# A minibinder against an actinomycete response regulator

The target is a response regulator from Actinomycetes, possibly a single domain of it, and its partner is a 92-residue minibinder.

Target sequence: MTGPTFRPEVPPNPPVPVPVPAAVPAPARVLVVDDEQDVRELLTETFRLAGFAVTAVGTGVAALNTAYAETPDLVVLDVRLPDFDGADVARILRDAGREVPVVLLPKPFSLENVVTRVREILAA

Starting binder sequence: MSAFAEAMLELILRFLKQAKTEKMQEFYVQMLAQTLGNNFGVEVDFDDPDSPFDKKSLDKFFNIVVGKIEKGGVTVDEVKEIFLEVAEEKAQ

Here is the predicted structure of the unmutated complex.
């Protein structure tokens, strides 16, 4: 099936470089803190699905060290950790001059509601 | 139901299938119920026996879903159907 000789319209190579898009904002960084590995992995995958960059740790001490090193945009904390109450992590960060928002996770929780709440806080 | 909610249900179900303890199974089943309740407009309150999906509803839902997983698996669509059936039985 070949009709008359037909040269399809092929766009030429652009004669001017295509502008590099303005910097796409880096995804907001969420620090997830939960002592149960399976829960950490679920939350990590959930927040990555929602478009966030995620670091996940299992203790309050690791959360503090990570928050100092990485400066997350928001921390999602299990209410109960093996070394601290989750609220203590928030207080210690504030006392050290880190004004990072903290979301405490009571169990049980809805993943959808947690993601929505995180989005609302970061959009404020 | 949004594509994001569907993806979350698939993710939770994957973790439920891999769970090693009944405690973790119950945790993931609670999360399935909360997500489904939010998306179907069914209030889920495990501490209120008058809620449309209470602790007894959760226990029934758990037994059916985990039972199907043990028998070879369950899909998200099946989990949705089971959730709605359990909620309807509570209403009667």
């Amino acid at each position: 099936m070949t009709g008359p000789t037909f040269r399809p319209e092929v766009p030429p190579n652009p004669p001017v470089p295509v502008p590099v898009p303005a910097a796409v904002p880096a995804p907001a960084r969420v620090l997830v803190v939960d002592d149960e590995q399976d829960v950490r992995e679920l939350l990590t995958e959930t927040f990555r699905l929602a478009g966030f960059a995620v670091t996940a740790v299992g203790t309050g001490v690791a959360a503090l060290n990570t928050a100092y090193a990485e400066t997350p945009d928001l921390v999602v904390l299990d209410v109960r950790l093996p070394d601290f109450d989750g609220a203590d992590v928030a207080r210690i960060l504030r006392d050290a001059g880190r004004e990072v928002p903290v979301v405490l996770l009571p169990k049980p929780f809805s993943l959808e509601n947690v993601v929505t709440r995180v989005r609302e806080i970061l959009a404020a | 139901m949004s594509a994001f909610a569907e993806a979350m249900l698939e993710l939770i179900l994957r973790f439920l299938k891999q769970a090693k303890t009944e405690k973790m199974q119950e945790f993931y089943v609670q999360m399935l119920a909360q997500t489904l309740g939010n998306n179907f407009g069914v209030e889920v309150d495990f501490d209120d026996p008058d809620s449309p999906f209470d602790k007894k509803s959760l226990d029934k839902f758990f037994n059916i879903v985990v039972g199907k997983i043990e028998k070879g698996g369950v899909t998200v669509d099946e989990v949705k159907e089971i959730f709605l059936e359990v909620a309807e039985e509570k209403a009667q």

The site joins two stretches of the target, roughly D38 to A50 and F109 to V115. It mixes nonpolar side chains, including L42, L49, F109 and L111, with the acidic D38, E41, E45 and E112. The binder faces it with its first two helices.

All structures and binding effects here are computed, not measured. Each variant is made from the running best, initially the starting design.

## 1. F to I at position 15

This variant is predicted to lose much of its affinity for the target. In helix 1, the binder's F15 rests against target E41, L42 and E45, whereas isoleucine yields no reliable bound arrangement. A shorter, branched side chain probably cannot cover the same surface as the ring.

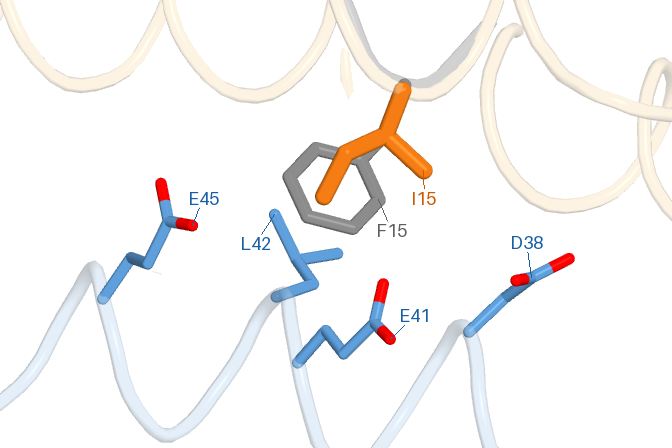
F to I at position 15, with the old side chain gray, the new one orange, and target D38, E41, L42 and E45 blue. These views use one predicted model apiece and draw its polar contacts as dashes; the text goes by what most predictions agree on, which may be fewer bonds.

## 2. L to Q at position 11 and Y to F at position 28

The short version for this pair: worse predicted binding. Binder L11 touches target L42, E45 and T46, and binder Y28 also meets L42. The variant cannot be placed with confidence. Either the added amide or the missing hydroxyl could be responsible.

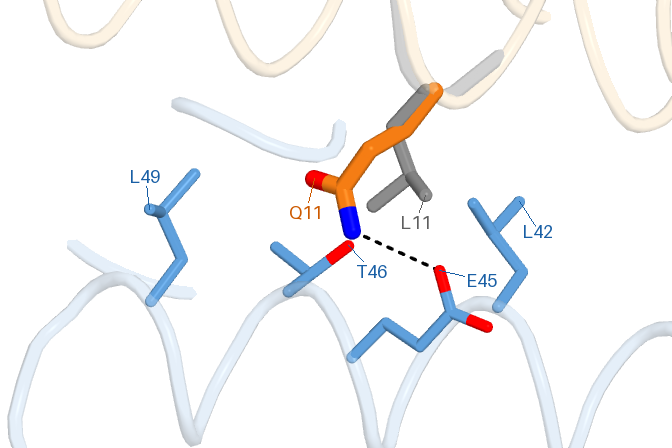
L to Q at position 11, beside target L42, E45, T46 and L49.

## 3. M to Q at position 31

Built into the running best, this edit greatly tightens predicted binding. The methionine in helix 2 lies against target L42, F109 and L111. Glutamine still touches L111 and hydrogen-bonds to the backbone of F109 and L111, which suggests that its amide satisfies polar groups that methionine only covers.

Elsewhere, binder M8 reaches target T46, binder M24 meets target D38, and binder K23 forms a salt bridge with target E36. The links from binder R14 to target E45 and binder N38 to target S110 disappear. This variant becomes the running best.

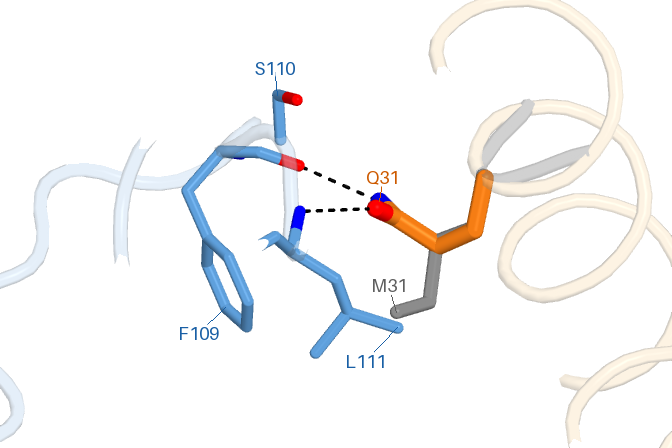
M to Q at position 31 near target F109, S110 and L111, with the old binder laid onto the new pose.

## 4. F to E at position 27

Relative to the running best, this edit makes the modelled interaction far weaker. Binder F27 sits against target V39 and F109, and no dependable complex emerges with glutamate. The likely cost is twofold: an aromatic contact is lost, and a charge faces nonpolar neighbours.

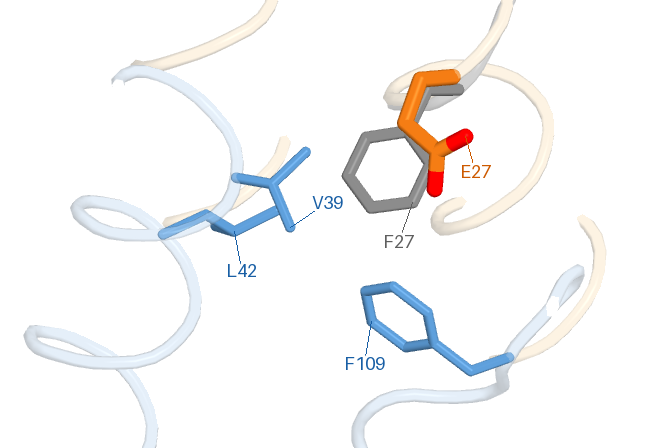
F to E at position 27, with target V39, L42 and F109.

## 5. M to Q at position 1

The computed call on this edit is worse binding. Neither side chain makes a lasting contact with the target. Among other shifts, binder R14 regains its salt bridge with target E45, while binder N38 and N39 lose hydrogen bonds to target N113 and E112. Nothing at position 1 itself explains the result.

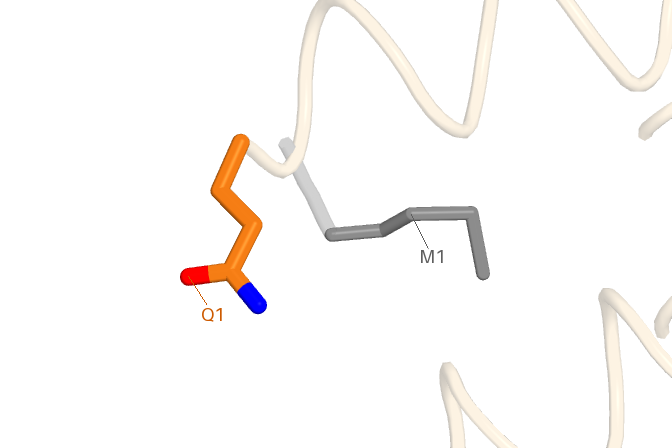
M to Q at position 1, with the old binder laid onto the new pose and no target residue close enough to draw.

## 6. L to Y at position 11

Benchmarked against the running best, this variant ranks far lower for predicted binding. Leucine fits among target L42, E45 and T46, while tyrosine leaves the binder's placement uncertain. Its long, rigid ring may be too bulky to sit against the target helix.

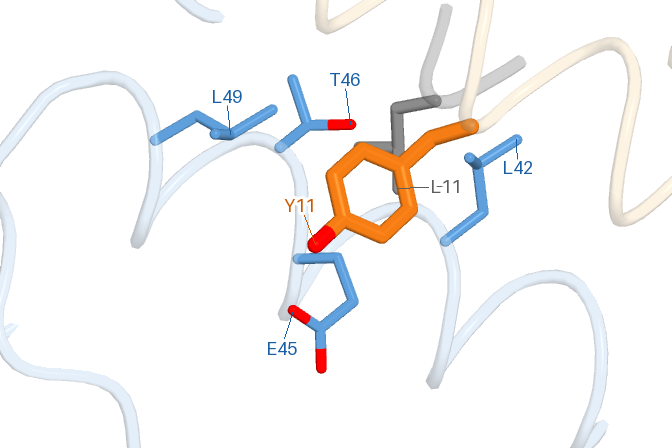
L to Y at position 11, facing target L42, E45, T46 and L49.

## 7. F to E at position 15

This variant is expected to lose a great deal of affinity. No convincing pose remains once the ring that covers target E41, L42 and E45 is gone. Glutamate offers less nonpolar surface, and repulsion from the two target glutamates plausibly adds to the cost.

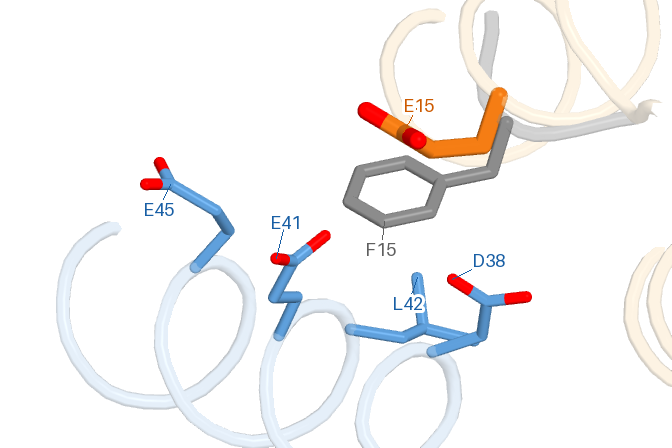
F to E at position 15, near target D38, E41, L42 and E45.

## 8. M to L at position 8

In short, the prediction for this edit is much better binding. Methionine touches target T46 and E112; leucine keeps both contacts and adds target L111. Its branched end probably fills this space more snugly, and it has less flexibility to give up on binding. L8 joins Q31 in the running best.

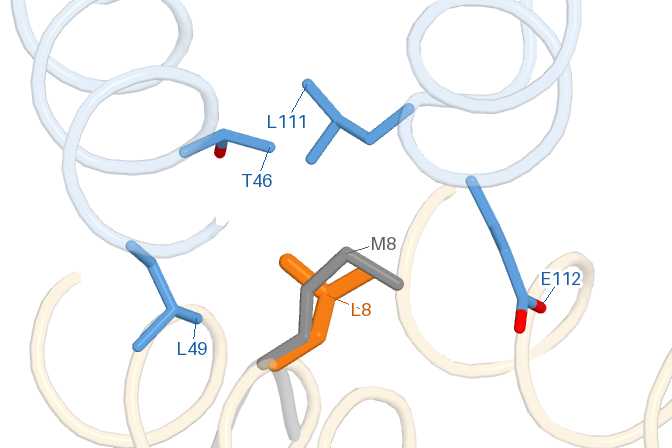
M to L at position 8, among target T46, L49, L111 and E112.

## 9. F to N at position 15 and M to H at position 24

Introduced together, these edits sharply loosen modelled binding. Binder N15 trades the ring's packing for a hydrogen bond to target E45. Binder H24 stays against target D38 and adds a hydrogen bond to it. The new bonds apparently do not repay the lost packing, as the other edits at position 15 would suggest, although the histidine may share the blame.

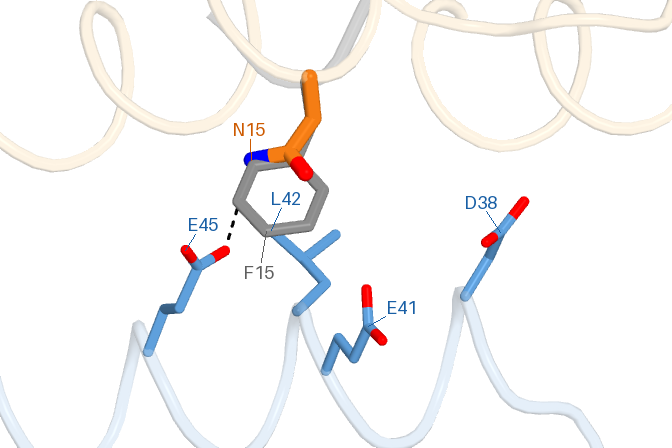
F to N at position 15, with target D38, E41, L42 and E45.

## 10. M to R at position 24 and N to T at position 38

Compared with the running best, this pair makes the predicted interaction much weaker. Binder R24 lies against target D38 without forming a salt bridge. Binder T38 gives up asparagine's hydrogen bond to target N113 and only grazes target E112. Threonine is also a poor helix former, but neither edit is tested alone.

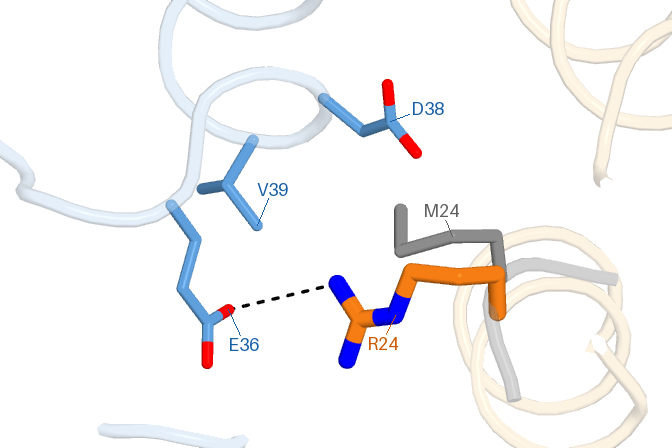
M to R at position 24, near target E36, D38 and V39.

## 11. F to W at position 4 and T to Y at position 35

The call on these edits is far worse predicted binding. Binder F4 nestles against target L49, A50 and V115, while binder T35 just brushes target E112. With both enlarged, the binder has no well-defined position on the target. Crowding at either place is a possible cause.

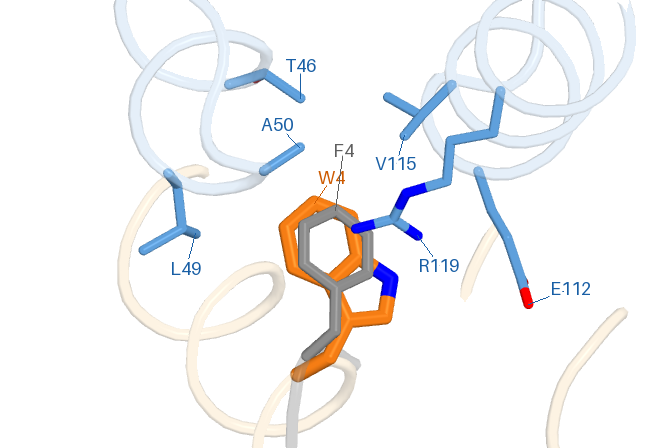
F to W at position 4, with target residues including L49, A50, E112 and V115.

## 12. N to D at position 38

Set against the running best, this variant ranks about equally for computed binding. The side chain's hydrogen bond moves from target N113 to S110, and its new negative charge lies near target E112. Binder F4 and F27 gain packing, while binder Q31 loses its bond to the backbone of target L111. Gains and costs seem to cancel, and the running best is unchanged.

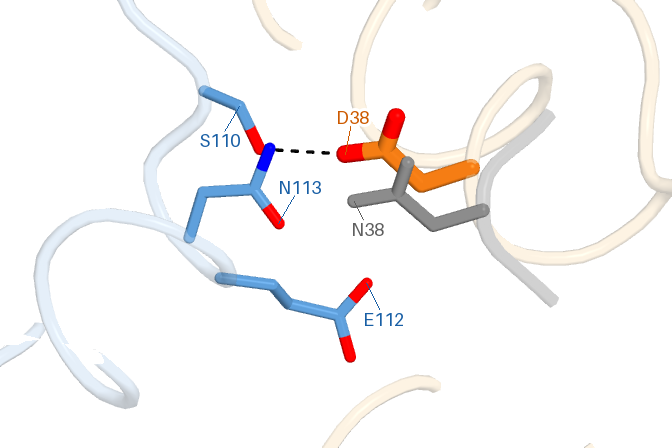
N to D at position 38, beside target S110, E112 and N113.

## 13. F to L at position 15

This variant is predicted to suffer a large loss of affinity. Leucine still touches target E41 and L42 but no longer reaches E45. Nearby contacts rearrange, with binder L11 leaving target L42 and binder Q34 leaving target S110. Nonpolar character alone appears insufficient at position 15; the breadth of the ring probably matters.

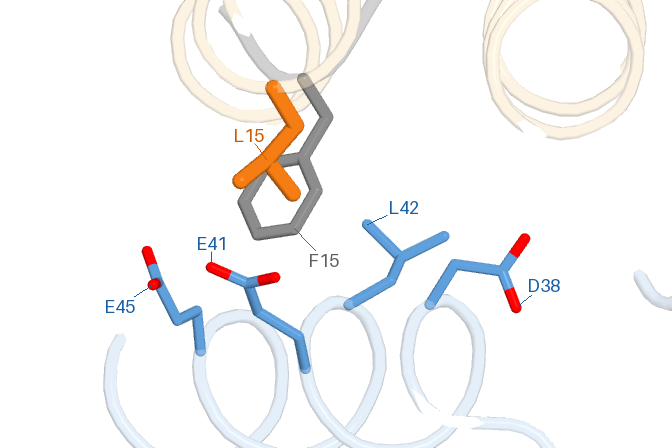
F to L at position 15, facing target D38, E41, L42 and E45.

## 14. A to V at position 7 and L to N at position 8

The short version here: much worse expected binding. Binder V7 touches target L49, as alanine does, but binder N8 only skims target T46, L111 and E112, where leucine packs. A shorter, polar residue at position 8 is the likelier cause, though valine may contribute.

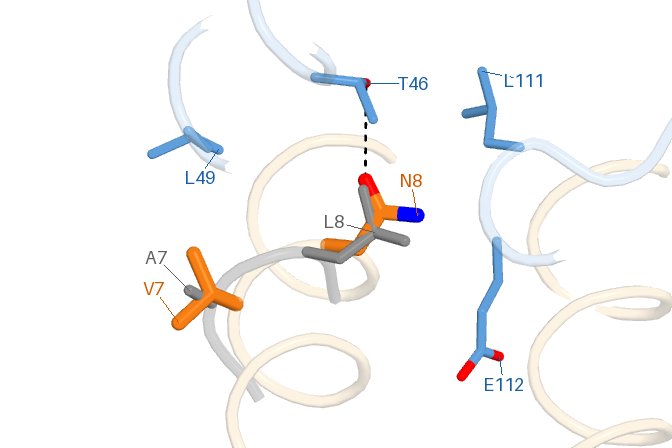
L to N at position 8 and A to V at position 7, with target T46, L49, L111 and E112.

## 15. M to S at position 24

Placed in the running best, this edit roughly preserves predicted binding. Serine replaces methionine's packing on target D38 with a hydrogen bond, and binder Y28 also bonds to that aspartate. Binder L11 loses target T46 and binder N38 loses target N113, perhaps offsetting the gain. The running best stays as it is.

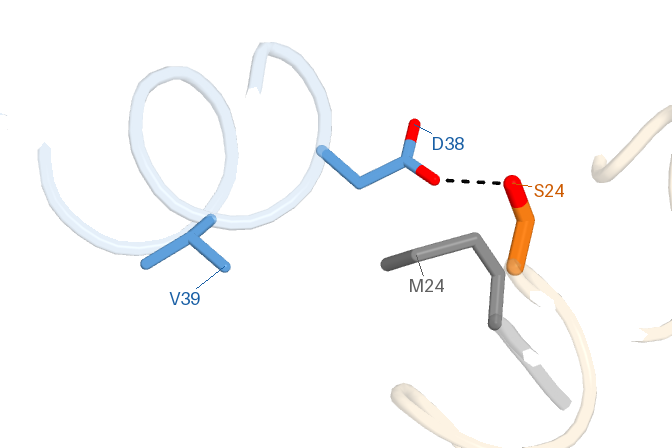
M to S at position 24, beside target D38 and V39.

## 16. I to M at position 12

Relative to the running best, this edit makes the computed interaction weaker. Both side chains touch target L111, but with methionine present, binder L8 loses its own contact with that leucine. Isoleucine may help to keep its neighbour well seated.

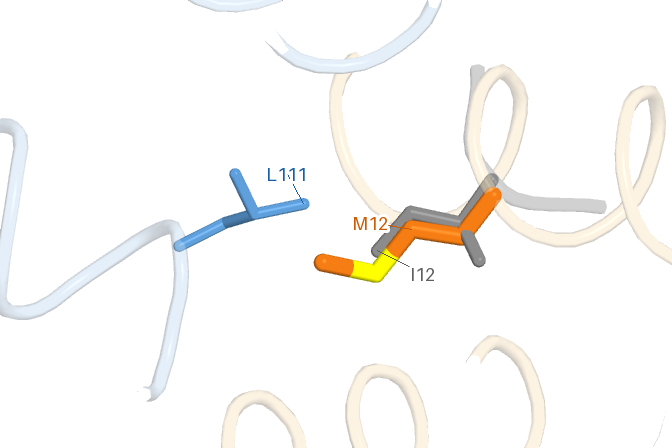
I to M at position 12, next to target L111.

## 17. M to S at position 24 and N to D at position 38

The call on this combination is better predicted binding. Binder S24 and Y28 hydrogen-bond to target D38, where methionine only packs. The binder's own D38 bonds to target S110 in place of N113, despite the like charge of target E112 nearby. Binder F27 spreads onto target D38 and L42, while binder L11 loses target T46 and binder Q31 loses its bond to the backbone of target L111.

Each edit is about neutral alone, so the benefit belongs to the pair, although the contacts do not clearly show why. Both are carried into the running best.

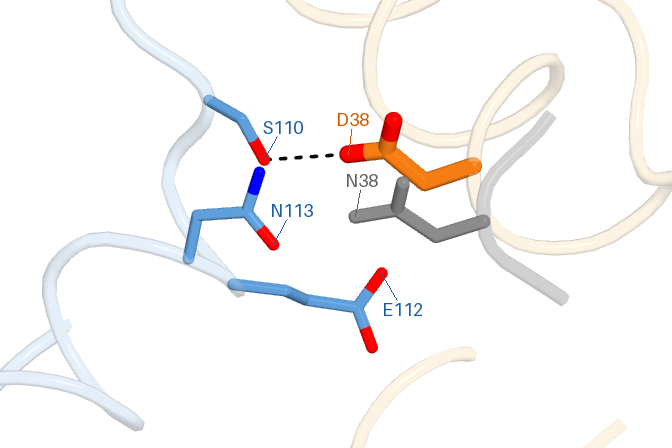
N to D at position 38, with target S110, E112 and N113.

## 18. L to Y at position 11 and Q to D at position 31

Benchmarked against the running best, this variant ranks far lower for modelled binding. Beforehand, binder L11 touches target E45, and binder Q31 lies among target L42, F109 and L111, bonding to the F109 backbone. The variant has no trustworthy pose. Tyrosine alone is costly in variant 6, so aspartate's share is unclear, though it is shorter than glutamine and lacks its hydrogen-bond donor.

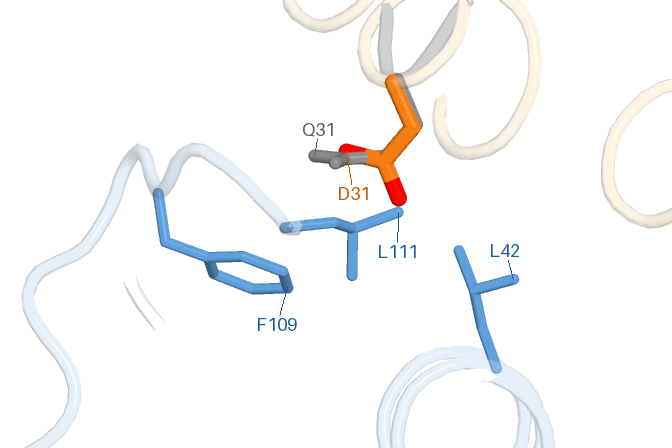
Q to D at position 31 near target L42, F109 and L111, with the variant laid onto the earlier design's pose.

## 19. L to P at position 11

This variant is expected to lose affinity. Proline keeps the contact with target E45, but binder L8 and N39 lose target E112, and binder Q31 loses target L111. New polar links from binder S2 and R14 do not appear to compensate. Lacking a backbone NH, proline may distort helix 1, and the edit is not kept.

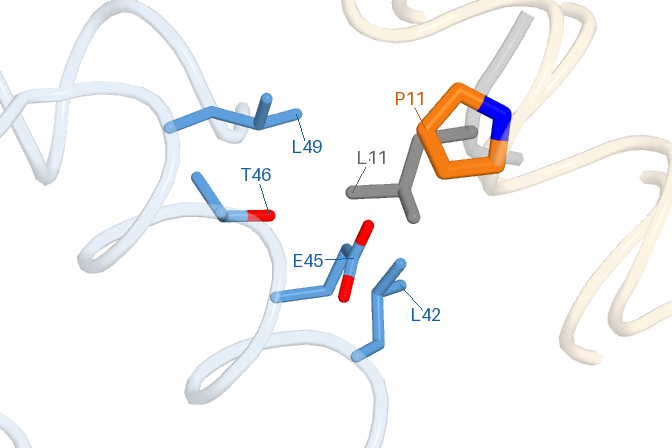
L to P at position 11, beside target L42, E45, T46 and L49.

## What the target wants from a binder

The best design overall is variant 17, predicted to bind far better than the start. It carries M to L at position 8, M to S at position 24, M to Q at position 31 and N to D at position 38.

Final binder sequence: MSAFAEALLELILRFLKQAKTEKSQEFYVQQLAQTLGDNFGVEVDFDDPDSPFDKKSLDKFFNIVVGKIEKGGVTVDEVKEIFLEVAEEKAQ

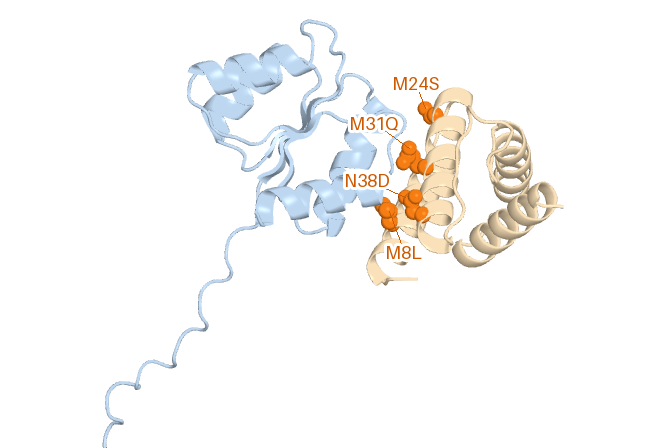
The final complex, with the target pale blue, the binder pale orange, and side chains that differ from the start as orange spheres.

On binder helix 1, the predictions favor nonpolar side chains of particular shapes. F4 and A7 cover target L49, while L8 and I12 meet target L111, each preferred to methionine. Leucine suits position 11, and position 15 calls for phenylalanine across target E41, L42 and E45.

On helix 2, they favor aromatic packing combined with well-placed hydrogen bonds. Binder F27 covers target V39, L42 and F109, and the amide of binder Q31 reaches the target backbone. Serine at position 24 and aspartate at position 38, bonding to target D38 and S110 respectively, help as a pair.

The predictions argue against smaller or polar replacements at position 15, tyrosine or proline at 11, negative charge at 27, and probably a short polar residue at 8. An added hydrogen bond is no guarantee of improvement here, and seems most useful when the nonpolar core of the interface stays in place.